Scientist: The target is a DUF6884 domain-containing protein from Thermoactinomyces: MKIAFVSCSKMKREIRCPACEMFTSALFRKAFSYCKDHYDQVYILSAHYGLLHEKQMIAPFDRAMRQLSASQRRDWAVRVHIQLLDQLRKQSIAWEEIELVAFYAGEDYRTFLIELFPETIPVVVPLAGLPIGKQLRFFKEQGY

The starting nanobody, numbered sequentially along its chain, is: EVQLVESGGGLVQAGGSLRLSCVASGITSSLNAMAWYRQPPGNERDWVATIFFEETFYADSVKGRFTVSRDNAKNTLYLQMNSLEPEDTATYYCWDLMENIWGQGTLVTVSS

A model of the two together, with the target as the first chain:
Amino acid sequence: MKIAFVSCSKMKREIRCPACEMFTSALFRKAFSYCKDHYDQVYILSAHYGLLHEKQMIAPFDRAMRQLSASQRRDWAVRVHIQLLDQLRKQSIAWEEIELVAFYAGEDYRTFLIELFPETIPVVVPLAGLPIGKQLRFFKEQGY
Amino acid sequence: EVQLVESGGGLVQAGGSLRLSCVASGITSSLNAMAWYRQPPGNERDWVATIFFEETFYADSVKGRFTVSRDNAKNTLYLQMNSLEPEDTATYYCWDLMENIWGQGTLVTVSS
């Protein structure tokens, strides 16, 4: 089983809606659509909500990872890790069934969260180091 | 609404042991996803341990010395601290990760 994480965007709808519909930036929309086709499960990372399932109904909130201290980002990562474990438990999925975890998310979202995964699970950041324009081009060249 | 109250802190000599308790009230939680944090004097809060159902996780600095557990009948989370060192001196907090609720803290002082 392959799992992907996609960070949310600042651009949002103004009404309560499913998480996958809340974030409106081109980068988010392309990354989410790409991950839906290439991974078995896709989760959205939110500074406010932590881990979001794509269909989870949420209200718009304005909080960014850059507003959090390093200590607050570590706390956030612990909560996200537990939210993921709860999602896997509900589906009766063991850690051993996870082949790969991929991050389509900036360092603010991923740095402390990666540390919480067992060393036996490969973690990849496929677009690491690419500026936003090159990330958008990658998705466009893949048909997104 | 869940409230968390920590207790069991105090002064202990290096090499000693303490057991901290975190009692939950206003029961809607099963204590299934709980964490211990600590804040050393003048420093930021550090993660110590997490319990998730039957799984436990520990910071490297406390592995092998600290054990997190719970007693569901008493709605109490425990932190057993052994082989205490002066750097373990901190205010210890419990955190309900699902409800995002923190306790008030209990002070542990480890003298050399």
């Amino acid at each position: 089983m392959k799992i992907a994480f996609v960070s949310c965007s600042k651009m949002k709808r103004e009404i309560r809606c499913p998480a996958c519909e809340m974030f409106t930036s081109a980068l988010f929309r392309k990354a989410f659509s790409y991950c839906k086709d290439h991974y078995d499960q896709v989760y959205i990372l939110s500074a406010h909500y932590g881990l979001l399932h794509e269909k989870q109904m949420i209200a718009p909130f304005d909080r960014a990872m850059r507003q959090l201290s390093a200590s607050q980002r570590r706390d956030w990562a612990v909560r996200v890790h537990i939210q993921l474990l709860d999602q896997l438990r509900k589906q009766s999925i063991a850690w051993e069934e996870i082949e790969l975890v991929a991050f389509y998310a900036g360092e603010d979202y991923r740095t402390f969260l990666i540390e919480l995964f067992p060393e036996t699970i490969p973690v990849v950041v496929p677009l690491a180091g690419l500026p936003i324009g090159k990330q958008l081009r990658f998705f466009k060249e893949q048909g997104y | 609404e869940v409230q968390l109250v920590e207790s069991g802190g105090g002064l202990v000599q290096a090499g000693g042991s303490l057991r901290l308790s975190c009692v939950a009230s206003g029961i809607t939680s099963s204590l299934n996803a709980m964490a211990w944090y600590r804040q050393p004097p003048g420093n930021e809060r550090d993660w110590v341990a997490t319990i998730f159902f039957e799984e436990t996780f520990y910071a490297d600095s406390v592995k092998g010395r600290f054990t997190v557990s719970r007693d569901n009948a008493k709605n109490t989370l425990y932190l057993q601290m052994n082989s205490l060192e002066p750097e373990d001196t901190a205010t210890y907090y419990c955190w309900d990760l699902m409800e995002n609720i923190w306790g008030q803290g209990t002070l542990v002082t480890v003298s050399s």

Every structure and outcome here is a prediction, not a measurement.

What does E55W, in the binder's CDR2, do?

Colleague: It ranks lower than the start. A large aromatic replaces an acidic side chain, but neither design is placed reliably on the target, so contacts cannot explain the difference. The start remains the reference, the design to beat.

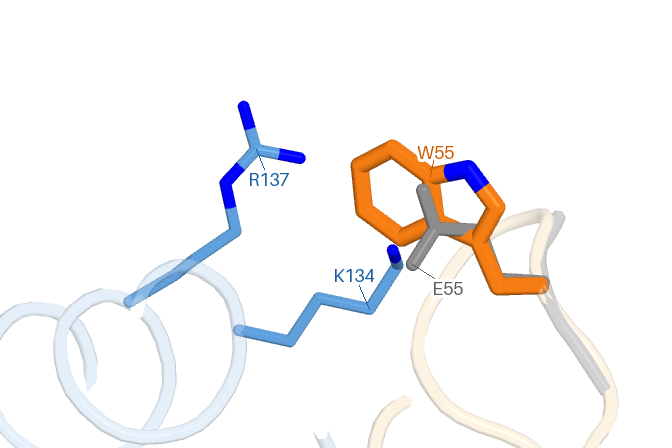
E55W is shown near target Lys134 and Arg137, with the old binder laid onto the new pose, the old side chain gray, the new one orange and target residues blue. Throughout, dashed lines are the polar contacts of just the one model drawn; only those that persist from model to model count as bonds in the text.

Scientist: What about M98L, in CDR3?

Colleague: The calculation favors it. A defined pose now emerges, with the branched Leu98 lying against target Gln83 and Asp86 and its backbone hydrogen-bonding to target Arg79. Leucine is less flexible than methionine, which may help the loop settle on this helix. The mutant becomes the reference.

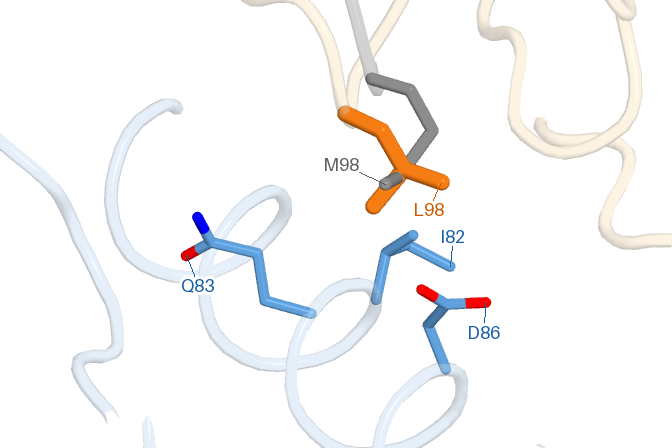
M98L is shown with target Ile82, Gln83 and Asp86.

Scientist: And F52Y in CDR2, together with L97A in CDR3?

Colleague: That pair is strongly disfavored. In the reference, Phe52 rests on target Ile82, Leu85, Asp86 and Arg89, while Leu97 contacts target Arg79 and Ile82 and makes a backbone hydrogen bond to that arginine. With a hydroxyl added to one and the other shortened, the pose becomes uncertain. This mutant alone cannot apportion the blame.

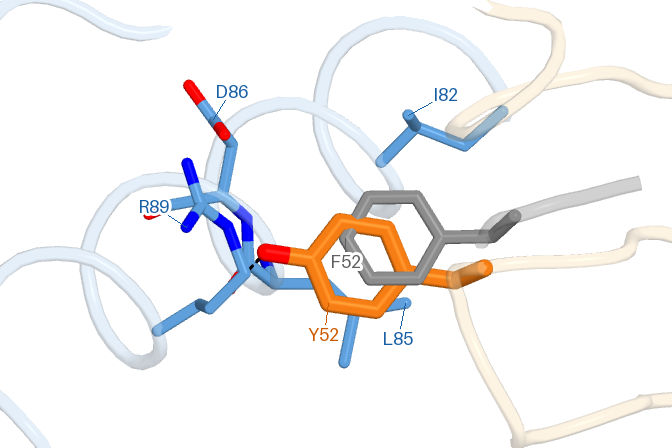
F52Y is shown with target Ile82, Leu85, Asp86 and Arg89.

Scientist: How do A33P in CDR1 and L98Q fare?

Colleague: They rank far lower. Ala33 only grazes target Ile82, and Leu98 lies along the same helix, but the mutant has no dependable pose. Proline could constrain CDR1 awkwardly, or polar glutamine could substitute poorly for leucine.

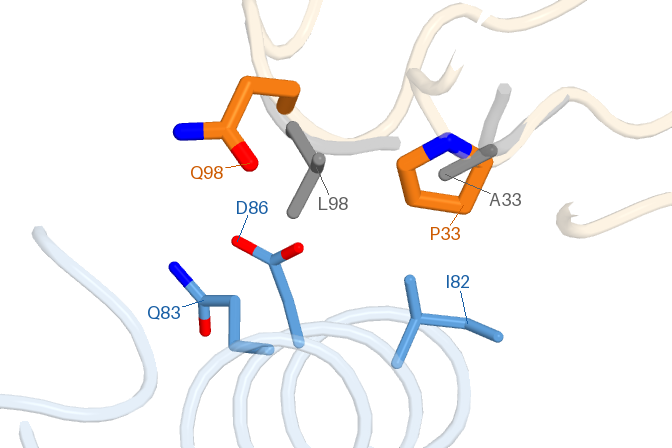
A33P and L98Q are shown with target Ile82, Gln83 and Asp86, the mutant laid onto the earlier design's pose.

Scientist: What happens with F52Y alone?

Colleague: It is disfavored. The added hydroxyl is enough to make the pose uncertain in this background, perhaps because it is hard to accommodate where the ring meets the helix. The M98L design stays the reference.

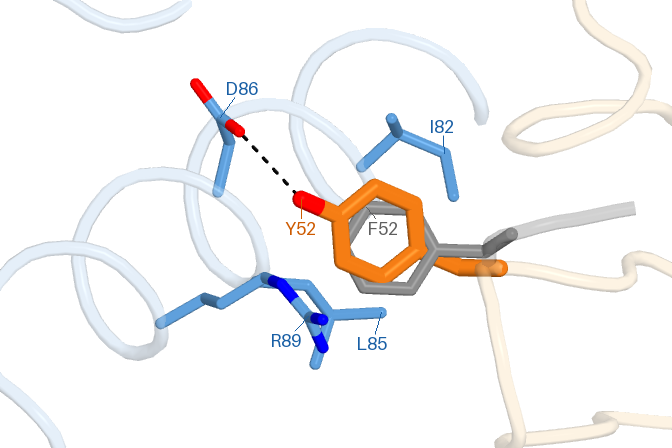
F52Y is shown beside target Ile82, Leu85, Asp86 and Arg89.

Scientist: Suppose E55Y is combined with L97A?

Colleague: This mutant ranks higher and becomes the reference. Glu55 has no consistent partner, whereas Tyr55 lies against target Trp95 and Glu96, hydrogen-bonding to the former's backbone and to the latter. Ala97 still touches target Ile82 but gives up Arg79.

Elsewhere, binder Trp47 meets target Val78 and Leu116, and binder Glu44 bonds to the backbone of target Ser71. Binder Trp95 leaves target Asp75, and Leu98 loses target Arg79 and Gln83. The grip seems to shift from CDR3 toward CDR2 and the framework, though neither edit is isolated.

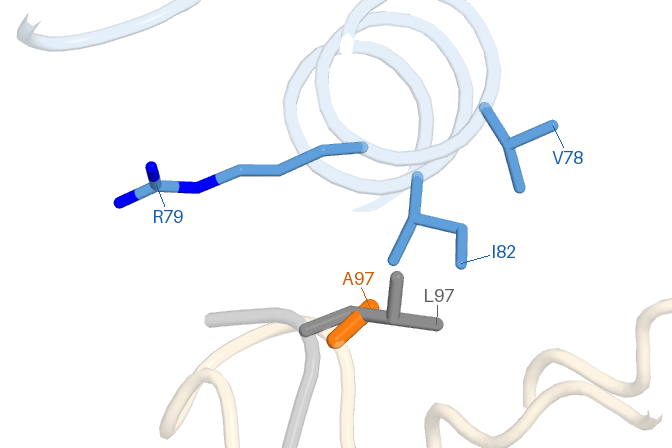
L97A is shown with target Val78, Arg79 and Ile82.

Scientist: What comes of A33G with F52Y?

Colleague: The calculation strongly favors them, and both carry forward. Tyr52 keeps the ring's contacts with target Leu85, Asp86 and Arg89 and adds a hydrogen bond to Asp86. Gly33, like alanine, only brushes target Ile82. Binder Leu98 regains target Gln83, while Ala97 eases off Ile82.

So an edit disfavored earlier now belongs to a favored pair. Glycine may provide room or flexibility, or the previous edits may have repositioned the ring so that its hydroxyl finds a partner. The contacts do not settle which.

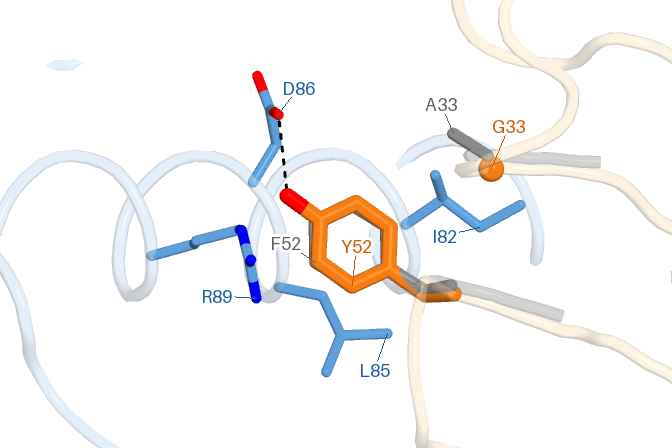
F52Y and A33G are shown with target Ile82, Leu85, Asp86 and Arg89.

Scientist: How about A35V in CDR1, with L98M restoring the methionine?

Colleague: Together they rank higher, giving a new reference. Ala35 hardly reaches target Val78, while the larger valine nestles against it, plausibly filling a small hydrophobic gap. Met98 touches target Ile82 and Gln83 just as leucine does. Binder Tyr37 gains hydrogen bonds to the backbone of target Arg74 and Asp75, and Tyr52 reaches target Ile82, though Glu44 no longer rests on target Ser71. The credit belongs to the pair.

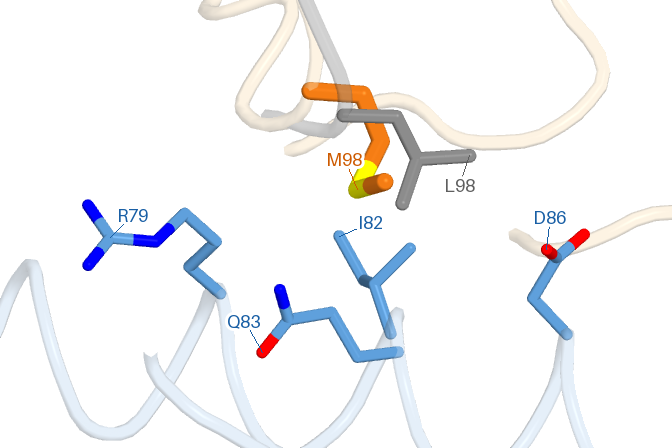
L98M is shown with target Arg79, Ile82, Gln83 and Asp86.

Scientist: What do Y52N and Y55V do in CDR2?

Colleague: They are heavily disfavored. Asn52 still hydrogen-bonds to target Asp86 but loses the ring's packing along the helix. Val55 merely skims target Leu85, without tyrosine's hold on target Trp95 and Glu96. The salt bridge from binder Glu54 to target Arg89 also goes. Keeping the bond to Asp86 apparently cannot make up for removing both rings.

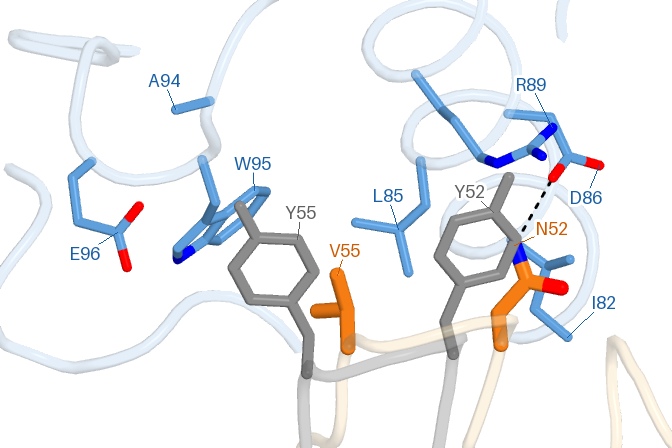
Y52N and Y55V are shown with target Ile82, Leu85, Asp86, Arg89, Trp95 and Glu96.

Scientist: And F53Y with Y55E, in the same loop?

Colleague: That mutant ranks lower. Either ring at position 53 leans on target Arg89. Glu55, however, loses tyrosine's packing and hydrogen bonds and puts a negative charge near target Glu96. That loss and the repulsion are the likelier causes, and a new backbone hydrogen bond from binder Ala97 to target Arg79 does not compensate.

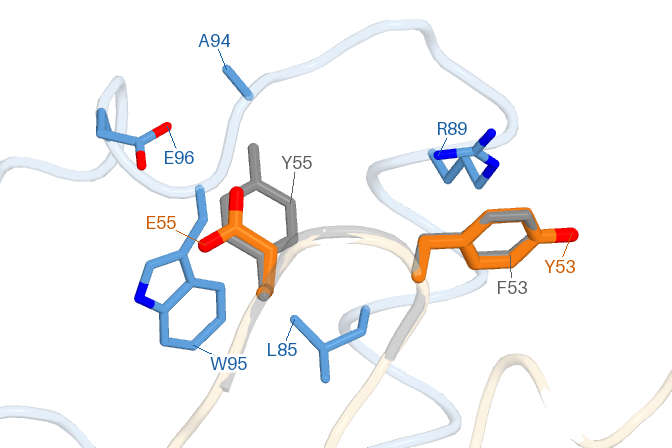
Y55E and F53Y are shown with target Leu85, Arg89, Ala94, Trp95 and Glu96.

Scientist: Where does V35F land?

Colleague: It ranks far below the reference. Valine fits against target Val78, but with phenylalanine there is no trustworthy pose. The ring is probably too bulky for that space.

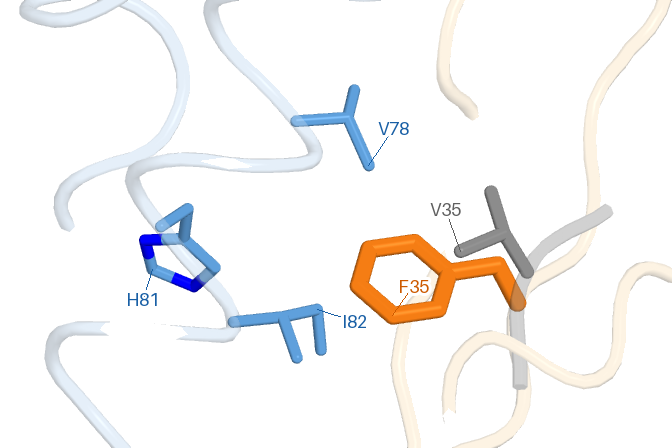
V35F is shown with target Val78, His81 and Ile82.

Scientist: What about Y55F and F57M, both in CDR2?

Colleague: The calculation strongly disfavors them. Phe55 contacts target His81, Leu85 and Trp95, but without the hydroxyl it loses the hydrogen bonds to target Trp95 and Glu96. Phe57 sits among target His81, Leu85, Trp95 and Pro118, whereas Met57 moves to target Leu116 and Phe117. Binder Tyr37 also loses its bonds to the target backbone and its contact with Val78. Either edit could drive this rearrangement.

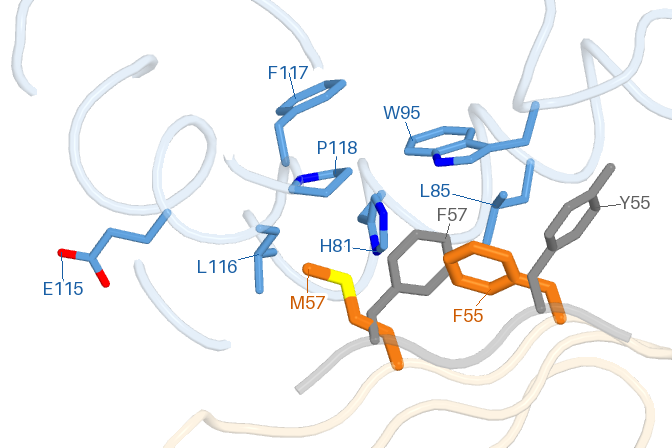
F57M and Y55F are shown with target His81, Leu85, Trp95, Leu116, Phe117 and Pro118.

Scientist: How does V35A with A97G compare?

Colleague: It ranks lower. Gly97, like alanine, has only glancing contact with target Arg79 and Ile82, while Ala35 gives up the close fit to target Val78. Binder Tyr37 loses its bonds to the target backbone and Phe57 loses target Pro118, although binder Trp95 gains target Arg79. This fits valine being a suitable size at position 35, but glycine might also loosen CDR3.

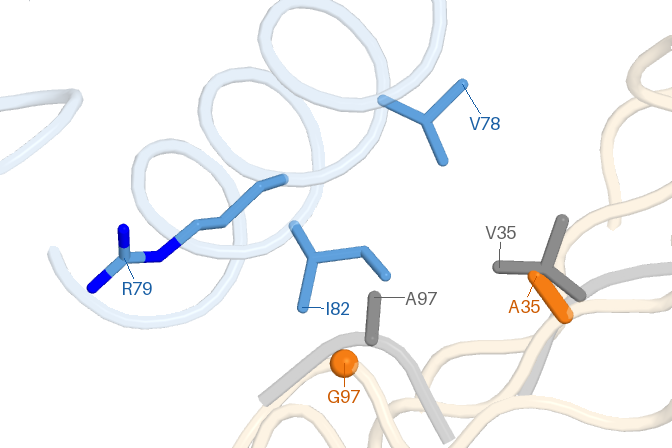
A97G and V35A are shown with target Val78, Arg79 and Ile82.

Scientist: And F53H by itself?

Colleague: The ranking is essentially unchanged, and the reference stays. Histidine lies against target Arg89 as phenylalanine does, suggesting that either flat ring can serve. Binder Met98 loses contact with target Gln83 at no evident cost.

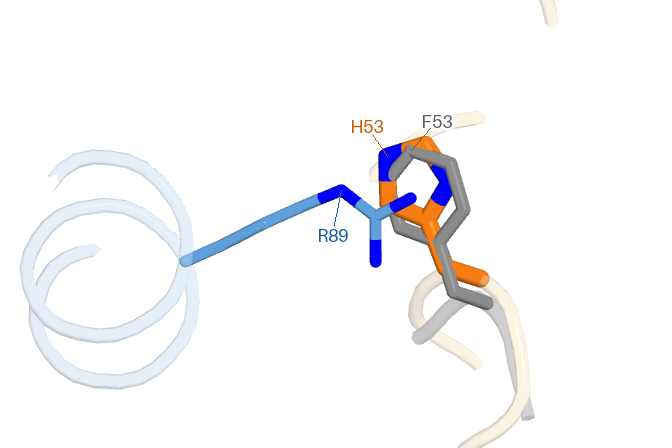
F53H is shown with target Arg89.

Scientist: What if F53Y comes with F57L?

Colleague: The combination ranks much lower. Tyr53 keeps target Arg89, and Leu57 keeps target His81, Leu85 and Trp95 but misses Pro118. Binder Trp47 gains target His81, and Tyr55 gains target Leu85 and a bond to the Arg89 backbone. Yet binder Tyr37 loses its bonds to the target backbone and its packing against Asp75. The smaller residue at 57 may let the binder shift.

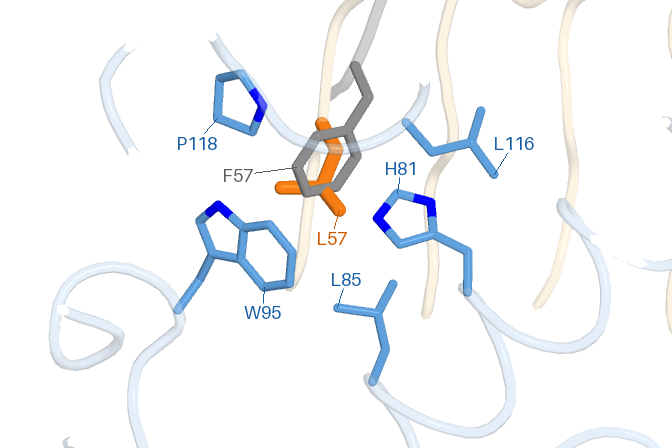
F57L is shown with target His81, Leu85, Trp95, Leu116 and Pro118.

Scientist: What does F57I do alone?

Colleague: It is strongly disfavored. Isoleucine keeps the same partners as leucine and likewise misses target Pro118, with the same gains at binder Trp47 and Tyr55. Tyr37 loses its packing against target Asp75 and its bond to that backbone, and Tyr52 slips off target Arg89. This isolates position 57 and suggests that the site needs phenylalanine's broad ring as well as its hydrophobicity.

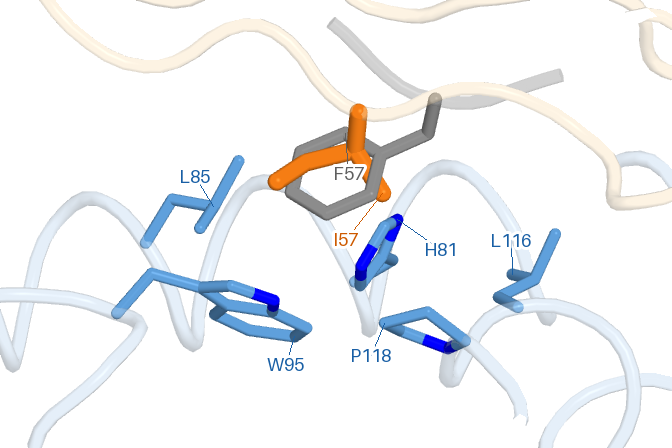
F57I is shown with target His81, Leu85, Trp95, Leu116 and Pro118.

Scientist: Which design ranks highest overall?

Colleague: The one carrying A33G, A35V, F52Y, E55Y and L97A, which ranks far above the start and has a confidently predicted interface: EVQLVESGGGLVQAGGSLRLSCVASGITSSLNGMVWYRQPPGNERDWVATIYFEYTFYADSVKGRFTVSRDNAKNTLYLQMNSLEPEDTATYYCWDAMENIWGQGTLVTVSS

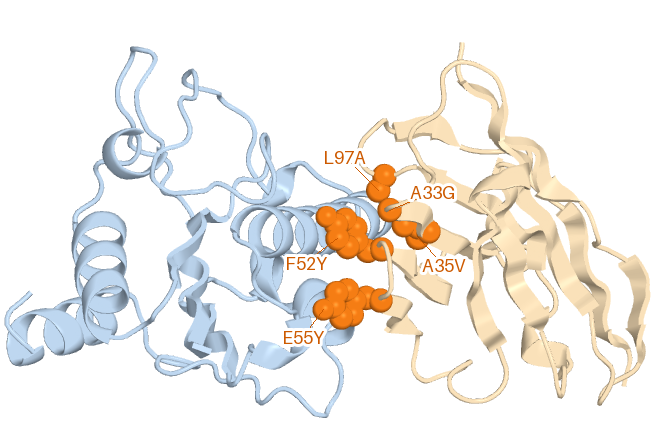
The whole final complex is shown with the target pale blue, the binder pale orange and the side chains that differ from the start as orange spheres.

Scientist: So what does this target want from a binder?

Colleague: The predictions favor an aromatic CDR2 against a largely helical surface. Tyr52 covers target Ile82, Leu85 and Arg89 and bonds to Asp86, Tyr55 bonds to target Trp95 and Glu96, and Phe57 spans target His81, Leu85, Trp95 and Pro118. Position 53 accepts phenylalanine or histidine beside target Arg89, which forms a salt bridge with binder Glu54.

Around target Val78, they favor a modest hydrophobic residue, Val35, alongside binder Tyr37, Trp47 and Trp95. Tyr37 also hydrogen-bonds to target Arg74 and Asp75, binder Asp46 pairs with that arginine, and binder Thr50 and Met98 meet target Ile82. Gly33, Tyr52 and Ala97 are favored only in combinations, so their value may depend on their neighbors.

The predictions argue against a bulky ring at 35, an acid at 55, an aliphatic replacement for Phe57, and removing the rings at 52 and 55 together.